# Reading an Interface: A Minibinder on a Rhizobiaceae PIN Domain

The surface covered here is a mixed one. Acidic side chains on helices and loops lie beside a greasy patch built from phenylalanine, leucine and alanine, and a proline-rich loop and a short stretch near the chain's end close off the edges. It belongs to a PIN domain-containing protein from Rhizobiaceae, and the binder is an 85-residue minibinder. Every structure and outcome below is a prediction model's view of the interface, not a laboratory measurement.

Target sequence: MQANFILLDTSVLSEARRSVPHEDVLAFLFQIPPGAVAVAPPVIFELERGAINAGILDQERGRRFSDWVDDLLKTDVHTPAVDAGVKKLLARMSMVPELAGFWRSPDNSSKMRFGCDPEIAAVAIVHGIPIASCDVGDFLRIHRHFPLPGLYSPLDGIWHVEPSHGWHIPELGEPGPDDWRQMIVPIS

Starting design: MKELLLEIFKKAKENSEAADIQIRGLKIGLRRVEKGKSSEQIRKKKAMVRYVLFLLAREANIPISSEQVDSFTVEEIKEAIKEVE

Structure prediction before any mutation:
């Protein structure tokens, strides 16, 4: 039996701590049962980098965001590994000309890109875990070259890439003591 | 059982910064139950409402049973929400 996880990207997870989250995303977050959430290491990188950036202007706010990331990792979320298979797939992605913009600006800027969408996708593909994202465009670009195991947008309620037959979300039960839903809390 | 719901909501708001967002989640879930077009949609949204009620009770430090949660009517929940908004 295949594990029934959904991998939340940074755009979805950021809504869990917003003061006024998008209504459809908030509903989606409350509907995911305990033990079904996966958080990929590149998402953790993006969340922590965002916390550090927030701390440049407001040190206390930056610390609260970083503490939130630490607390998320103490919950029942699953963290799929960035193993050798993931890195080999990521290397293949980096050699596709249509995807080159994920690593370098096409205008000959020396500016490096720090977006993690290819690595998030590689984790999803290698581990067979569908992705939930509010920003499906970049993942769809990757999907054209490297088929994703699924891509859901809570903003429109649509599977832009349908998950495999037999994949399903477990039934929503009562909250446990380390239920990740405790992380649905505004940070002002 | 409206009195119990009010106690839960008031204590949760006193105890936790998460209570207001959980109550907002209840509102969203109830609205979607009323607009559900299939048995599956309705079942999923009822499960969400049930789950958020347990979260609120945890925030309130008021233990409740599955029987108590299942006994709350949609109308009782909606009335209690309006009283704490």
């Amino acid at each position: 039996m295949q594990a029934n996880f959904i991998l939340l990207d940074t755009s979805v997870l950021s809504e869990a701590r917003r003061s006024v989250p998008h209504e459809d995303v908030l509903a989606f977050l409350f509907q995911i049962p305990p033990g079904a959430v996966a958080v990929a290491p590149p998402v953790i990188f993006e969340l922590e980098r965002g916390a550090i950036n927030a701390g440049i202007l407001d040190q206390e706010r930056g610390r609260r965001f970083s503490d939130w990331v630490d607390d998320l990792l103490k919950t029942d979320v699953h963290t799929p590994a960035v193993d050798a298979g993931v890195k080999k797939l990521l290397a293949r992605m980096s050699m596709v000309p249509e995807l080159a913009g994920f690593w370098r600006s096409p205008d000959n800027s020396s500016k490096m890109r720090f977006g993690c969408d290819p690595e998030i996708a590689a984790v999803a593909i290698v581990h067979g875990i569908p992705i939930a994202s509010c920003d499906v465009g970049d993942f769809l670009r990757i999907h054209r070259h490297f088929p994703l195991p699924g891509l859901y947008s809570p903003l429109d309620g649509i599977w832009h890439v349908e998950p495999s037959h037999g994949w399903h979300i477990p039934e929503l039960g009562e909250p446990g003591p380390d239920d990740w839903r405790q992380m649905i809390v505004p940070i002002s | 059982m409206k009195e119990l719901l009010l106690e839960i909501f008031k204590k949760a708001k006193e105890n936790s910064e998460a209570a207001d967002i959980q109550i907002r989640g209840l509102k969203i879930g109830l609205r979607r139950v009323e607009k559900g077009k299939s048995s599956e949609q309705i079942r999923k949204k009822k499960a969400m409402v049930r789950y958020v009620l347990f979260l609120l009770a945890r925030e309130a430090n008021i233990p409740i049973s599955s029987e108590q949660v299942d006994s709350f009517t949609v109308e009782e929940i909606k009335e209690a929400i309006k009283e704490v908004e």

In the starting design, helices 2 and 3 of the binder did most of the work. Binder Met48, Val52 and Leu55 covered target Phe30, while binder Arg31, Arg32, Arg43 and Arg50 paired with target Glu23, Asp24, Glu171 and Glu174. Each round altered the working design, meaning the best one so far, and the altered version replaced it only if it was predicted to be better.

## Round 1: p.Ala18Val

This change, on binder helix 2, was predicted to diminish binding greatly, so the working design stayed as it was. Ala18 rested against target Val185, and Val18 did too; binder Tyr51 even gained contact with target Gly173. The contacts therefore do not explain the drop. One possible reason is size: valine is bulkier than alanine, and there may be little room here.

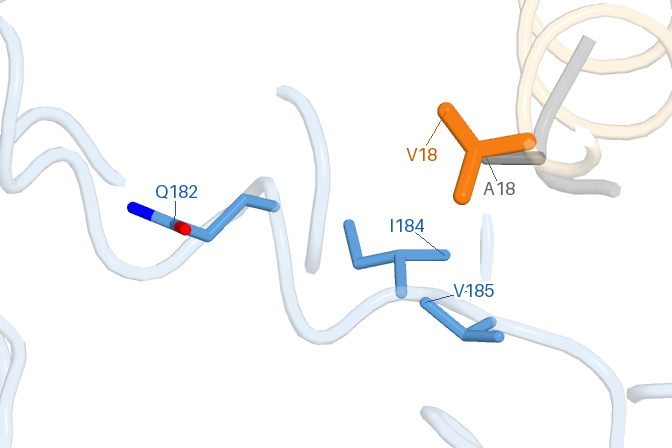
Close-up of p.Ala18Val near target Gln182, Ile184 and Val185, with the old side chain in gray, the new one in orange and the target in blue. The close-ups each come from a single predicted structure, whose polar contacts are dashed; the text counts only contacts that most of the models share.

## Round 2: p.Ile28Gln/p.Arg58Thr

With both changes made together, predicted affinity was far lower, and neither was kept. On helix 2, Ile28 had lain against target Glu23. On helix 3, the Arg58 side chain had hydrogen-bonded to the backbone of target Pro175 and Gly176. The model could not place either replacement with confidence. Threonine is shorter than arginine and uncharged, which may have cost the loop its partner, but the pair cannot be separated.

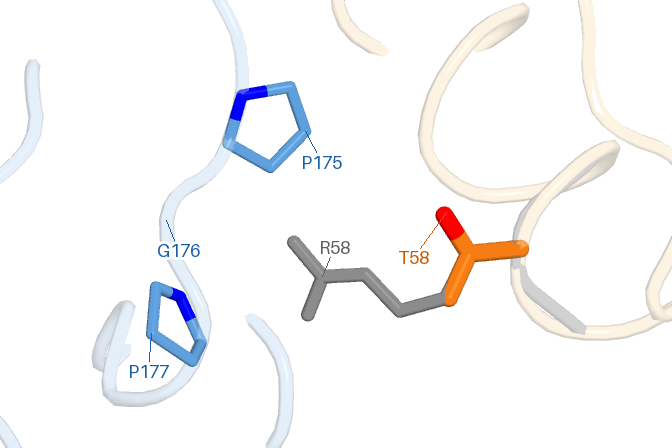
Close-up of p.Arg58Thr, laid onto the earlier design's pose, near target Pro175, Gly176 and Pro177.

## Round 3: p.Glu17Gln/p.Arg50Lys/p.Val52His/p.Leu55Phe

Predicted affinity fell, though less drastically than in the rounds before, and the working design was unchanged. Residue 17, in the loop before helix 2, grazed target Val185 and Pro186 in both versions. On helix 3, Lys50 lost Arg50's salt bridge with target Glu174, His52 stayed on Phe30, and Phe55 left Phe30 and Pro175 for Gln182. Binder Tyr51 picked up Phe30 but lost Leu172 and its hydrogen bond to Asp179, and binder Ser66 lost its bond to Glu174. The lost charge pairing may have contributed; no single change can be blamed.

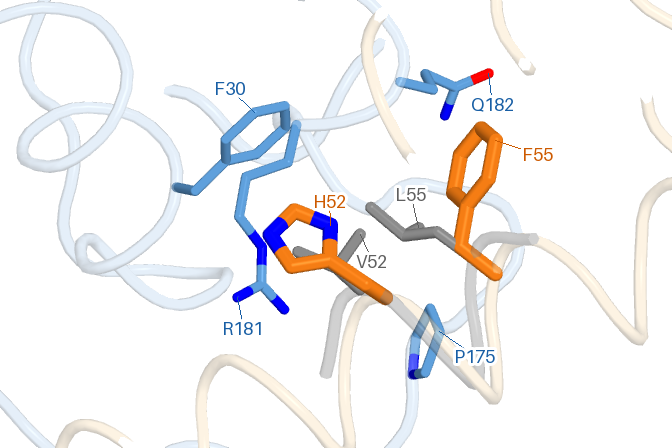
Close-up of p.Leu55Phe and p.Val52His near target Phe30, Pro175, Arg181 and Gln182.

## Round 4: p.Ile21Thr/p.Arg24Tyr/p.Phe54Leu/p.Phe72Met

This set was predicted to boost binding, and all of it was carried forward. On helix 2, Thr21 kept only target Leu26, where Ile21 had also touched Pro21, Ile184 and Pro186. Tyr24 lay on Leu26, as Arg24 had. On helix 3, Leu54 held the same Glu174 and Pro175 as Phe54, and residue 72, in a loop, had no steady target contact before or after. With contacts lost rather than gained, the interface itself does not account for the improvement, nor does it show which change mattered.

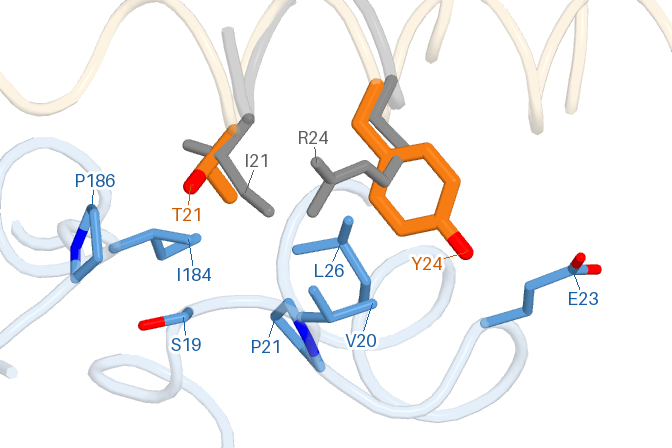
Close-up of p.Ile21Thr and p.Arg24Tyr near target Ser19, Val20, Pro21, Glu23, Leu26, Ile184 and Pro186.

## Round 5: p.Glu17Pro/p.Ile28Phe/p.Ala47Met/p.Arg50Lys

Together these changes left predicted affinity far lower, and the working design stood. Pro17 settled on target Val185, which Glu17 had only grazed. Phe28 kept Glu23 but lost Ile28's hold on Leu26, and Met47 merely brushed Leu172, which Ala47 had packed against. Lys50 again lacked Arg50's salt bridge with Glu174. Elsewhere, binder Arg32 lost its pairing with Glu23, and Tyr51 its hydrogen bonds to Asp179 and Arg181. Weaker polar pairing is a plausible cause, shared among changes that cannot be pulled apart.

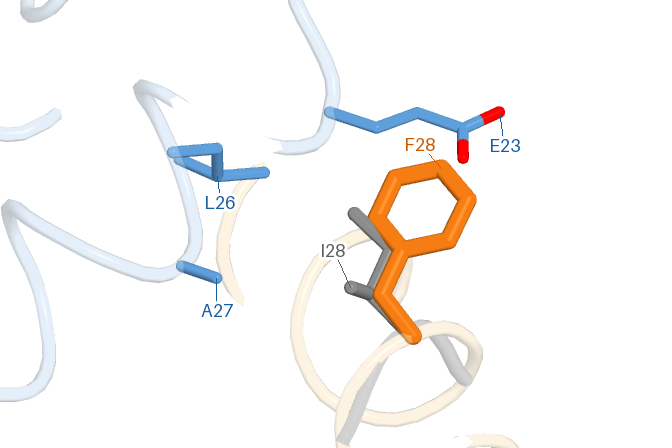
Close-up of p.Ile28Phe near target Glu23, Leu26 and Ala27.

## Round 6: p.Arg43Lys

Predicted affinity held about level, so the working design kept its arginine. Arg43, on helix 3, formed a salt bridge with target Glu171; Lys43 made only slight contact with it. Binder Ala47 also lost Leu172, and Ser66 its hydrogen bond to Glu174. Lysine carries the same positive charge as arginine, which may be why these losses cost so little.

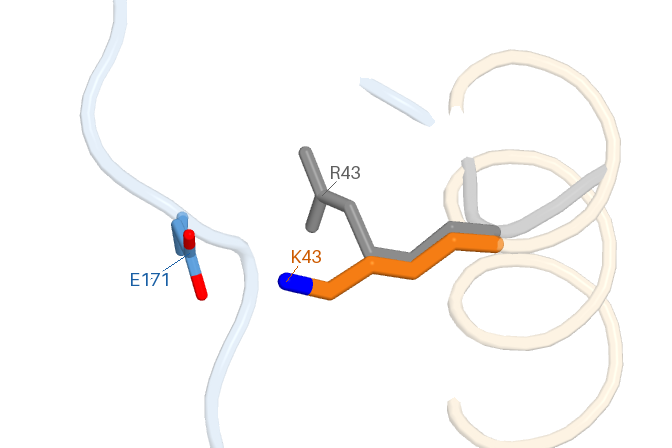
Close-up of p.Arg43Lys near target Glu171.

## Round 7: p.Met48Lys

This single change on helix 3 was predicted to diminish binding severely and was not kept. Met48 sat against target Ala27, Phe30 and Gln31, a largely greasy spot, whereas Lys48 could not be placed confidently at all. A charged side chain is a poor match for alanine and phenylalanine, which probably explains the fall.

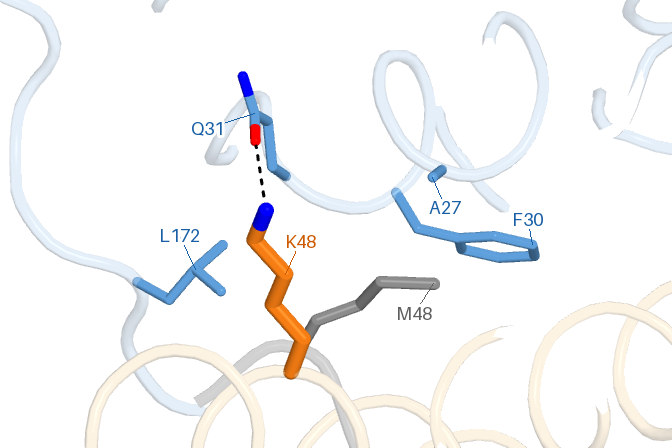
Close-up of p.Met48Lys near target Ala27, Phe30, Gln31 and Leu172.

## Round 8: p.Ala18Leu/p.Thr21Tyr/p.Tyr24Arg/p.Arg58Lys

A far lower predicted affinity followed from this combination, and the working design remained in place. Before it, Ala18 touched target Val185, Thr21 and Tyr24 lay on Leu26, and Arg58 packed on Pro175 while its side chain bonded to the backbone of Pro175 and Gly176. Afterwards, none of the new side chains had a trustworthy position. Added bulk at residues 18 and 21 may have disturbed the fit, but the round cannot say which change did the harm.

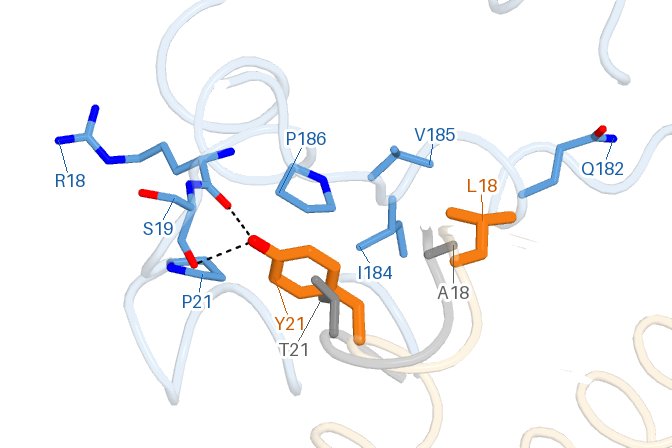
Close-up of p.Thr21Tyr and p.Ala18Leu near target Arg18, Ser19, Pro21, Gln182, Ile184, Val185 and Pro186.

## Round 9: p.Ser66Arg

Here the prediction was essentially unchanged, and Ser66 stayed. On helix 4, Ser66 hydrogen-bonded to target Glu174; Arg66 came only lightly against it. Binder Tyr24 gained Val20 and Arg32 packed on Asp24, while Ala47 lost Leu172 and Arg50 lost its salt bridge with Glu174. These gains and losses may simply have offset one another.

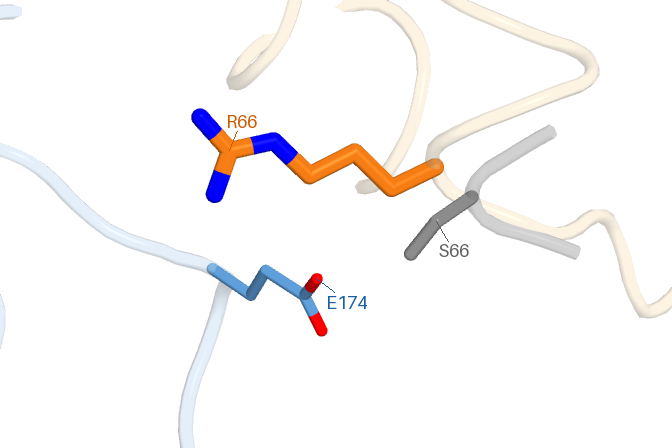
Close-up of p.Ser66Arg near target Glu174.

## Round 10: p.Glu17Arg/p.Ala18Ile/p.Lys45Leu/p.Ser66Asp

The group was predicted to weaken binding greatly, and none of it was adopted. Arg17 gained a hydrogen bond to the backbone of target Pro186, and Ile18 reached Gln182 as well as Val185. But Leu45, on helix 3, gave up Lys45's hydrogen bond to Gln31, and Asp66 replaced Ser66's bond to Glu174 with a negative charge facing another. Binder Thr21 gained Ile184 and Arg32 packed on Asp24, while Ala47 lost Leu172 and Arg50 its pairing with Glu174. Charge repulsion at residue 66 probably hurt, though its share is unknown.

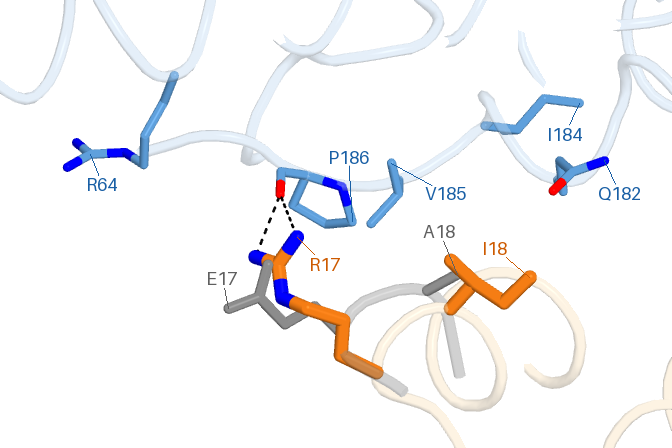
Close-up of p.Ala18Ile and p.Glu17Arg near target Arg64, Gln182, Ile184, Val185 and Pro186.

## Round 11: p.Tyr51Ser

Predicted affinity rose with this one change on helix 3, and Ser51 joined the working design. Tyr51 had packed on target Leu172, Glu174, Pro175 and Arg181 and hydrogen-bonded to Asp179 and Arg181. Ser51 kept only Leu172 and the bond to Arg181. Binder Thr21 gained Phe30 and Leu55 gained Asp179, while Lys45 and Ala47 loosened from Gln31 and Leu172. The contacts alone would not foretell a gain; perhaps the smaller side chain eased crowding.

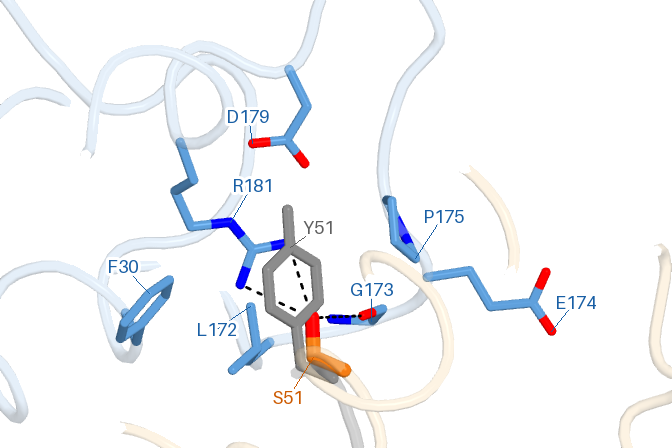
Close-up of p.Tyr51Ser near target Phe30, Leu172, Gly173, Glu174, Pro175, Asp179 and Arg181.

## Round 12: p.Lys45Asn/p.Ala47Lys

This pair on helix 3 was predicted to boost binding, and both changes were carried forward. Asn45 preserved Lys45's hydrogen bond to target Gln31. Lys47 formed a salt bridge with Glu171, where Ala47 had only grazed Leu172. A hydrogen bond from the binder's own backbone at Lys44 to Gln31 was lost. The new pairing of opposite charges is a likely contributor, but the two changes were not tested apart.

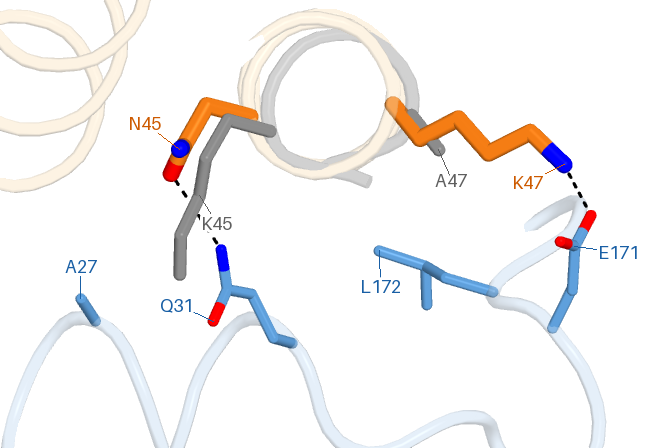
Close-up of p.Lys45Asn and p.Ala47Lys near target Ala27, Gln31, Glu171 and Leu172.

## Round 13: p.Glu17Pro

Predicted affinity barely moved, and the working design kept Glu17. By now that residue, in the loop before helix 2, formed a salt bridge with target Arg64. Pro17 gave this up and packed on Val185 instead. A greasy contact may have made up for the lost charge pair.

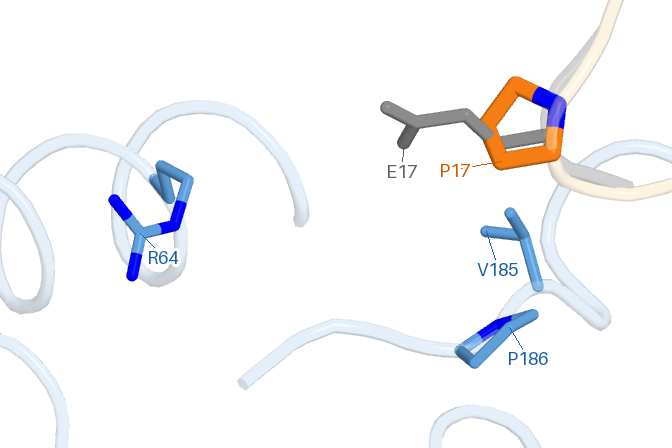
Close-up of p.Glu17Pro near target Arg64, Val185 and Pro186.

## Round 14: p.Glu17Leu

The same position was changed again, with no real shift in predicted affinity, and Glu17 remained. Leu17 also lost the salt bridge with target Arg64 and only skimmed Pro186, while binder Thr21 gained Ile184. The Arg64 pairing may therefore add little here.

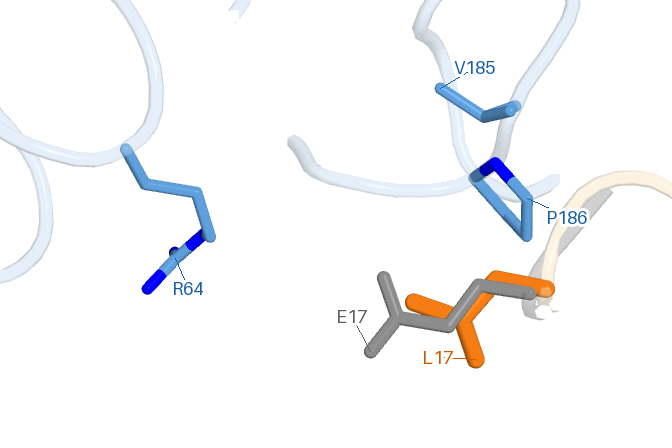
Close-up of p.Glu17Leu near target Arg64, Val185 and Pro186.

## Round 15: p.Met48Phe/p.Ser51Tyr

The two changes on helix 3 left predicted affinity far lower, and neither was kept. Phe48 touched the same target Ala27, Phe30 and Gln31 as Met48. Tyr51 regained Glu174, Pro175, Arg181 and the bond to Asp179 that Ser51 lacked. Yet binder Tyr24 lost its hydrogen bond to Glu23, Asn45 its bond to Gln31, and Leu55 its contact with Arg181. Two bulky aromatic rings may have crowded the helix, though their effects cannot be separated.

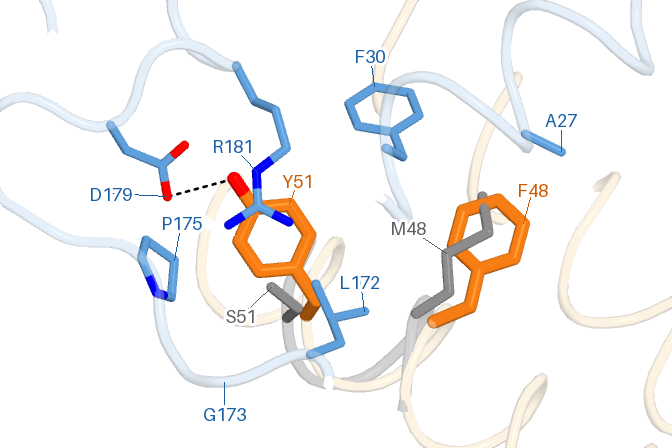
Close-up of p.Ser51Tyr and p.Met48Phe near target Ala27, Phe30, Leu172, Gly173, Pro175, Asp179 and Arg181.

## The design that stood at the end

The overall best was the working design from Round 12, with predicted affinity far higher than the starting design's. It carries p.Ile21Thr/p.Arg24Tyr/p.Lys45Asn/p.Ala47Lys/p.Tyr51Ser/p.Phe54Leu/p.Phe72Met.

Final design: MKELLLEIFKKAKENSEAADTQIYGLKIGLRRVEKGKSSEQIRKNKKMVRSVLLLLAREANIPISSEQVDSMTVEEIKEAIKEVE

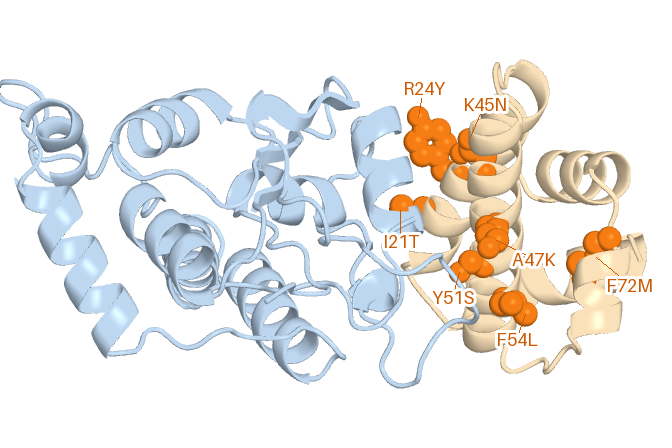
The whole final complex, with the target in pale blue, the binder in pale orange and the side chains that differ from the start as orange spheres.

## What this target wants from a binder

The predictions favor a greasy, uncharged side chain at binder residue 48, facing target Ala27 and Phe30. Methionine served well, and lysine alone was very costly; phenylalanine fared badly too, but only alongside tyrosine at 51. Val52 and Leu55 cover the same target phenylalanine, but they were altered only within a group. Residue 18 is best kept as small as alanine: valine alone fared badly, as did the groups containing leucine or isoleucine.

The acidic residues Glu23, Asp24, Glu171 and Glu174 call for positive partners, supplied by binder Arg31, Arg32, Arg43, Lys47 and Arg50. Lysine can stand in at 43. At 50 it lost the salt bridge both times, always alongside other changes, so arginine is the safer choice. Arginine also looks preferable at 58, where it holds the Pro175 and Gly176 backbone, though its replacements were never tested alone. A negative charge at 66, near Glu174, is best avoided, again on grouped evidence.

Serine is favored over tyrosine at 51, a reminder that more contacts need not mean tighter predicted binding. Asn45 keeps the bond to Gln31. Thr21 and Tyr24 arrived in a favorable group, so their separate worth is unknown. Residue 17 is forgiving: proline and leucine each matched glutamate there.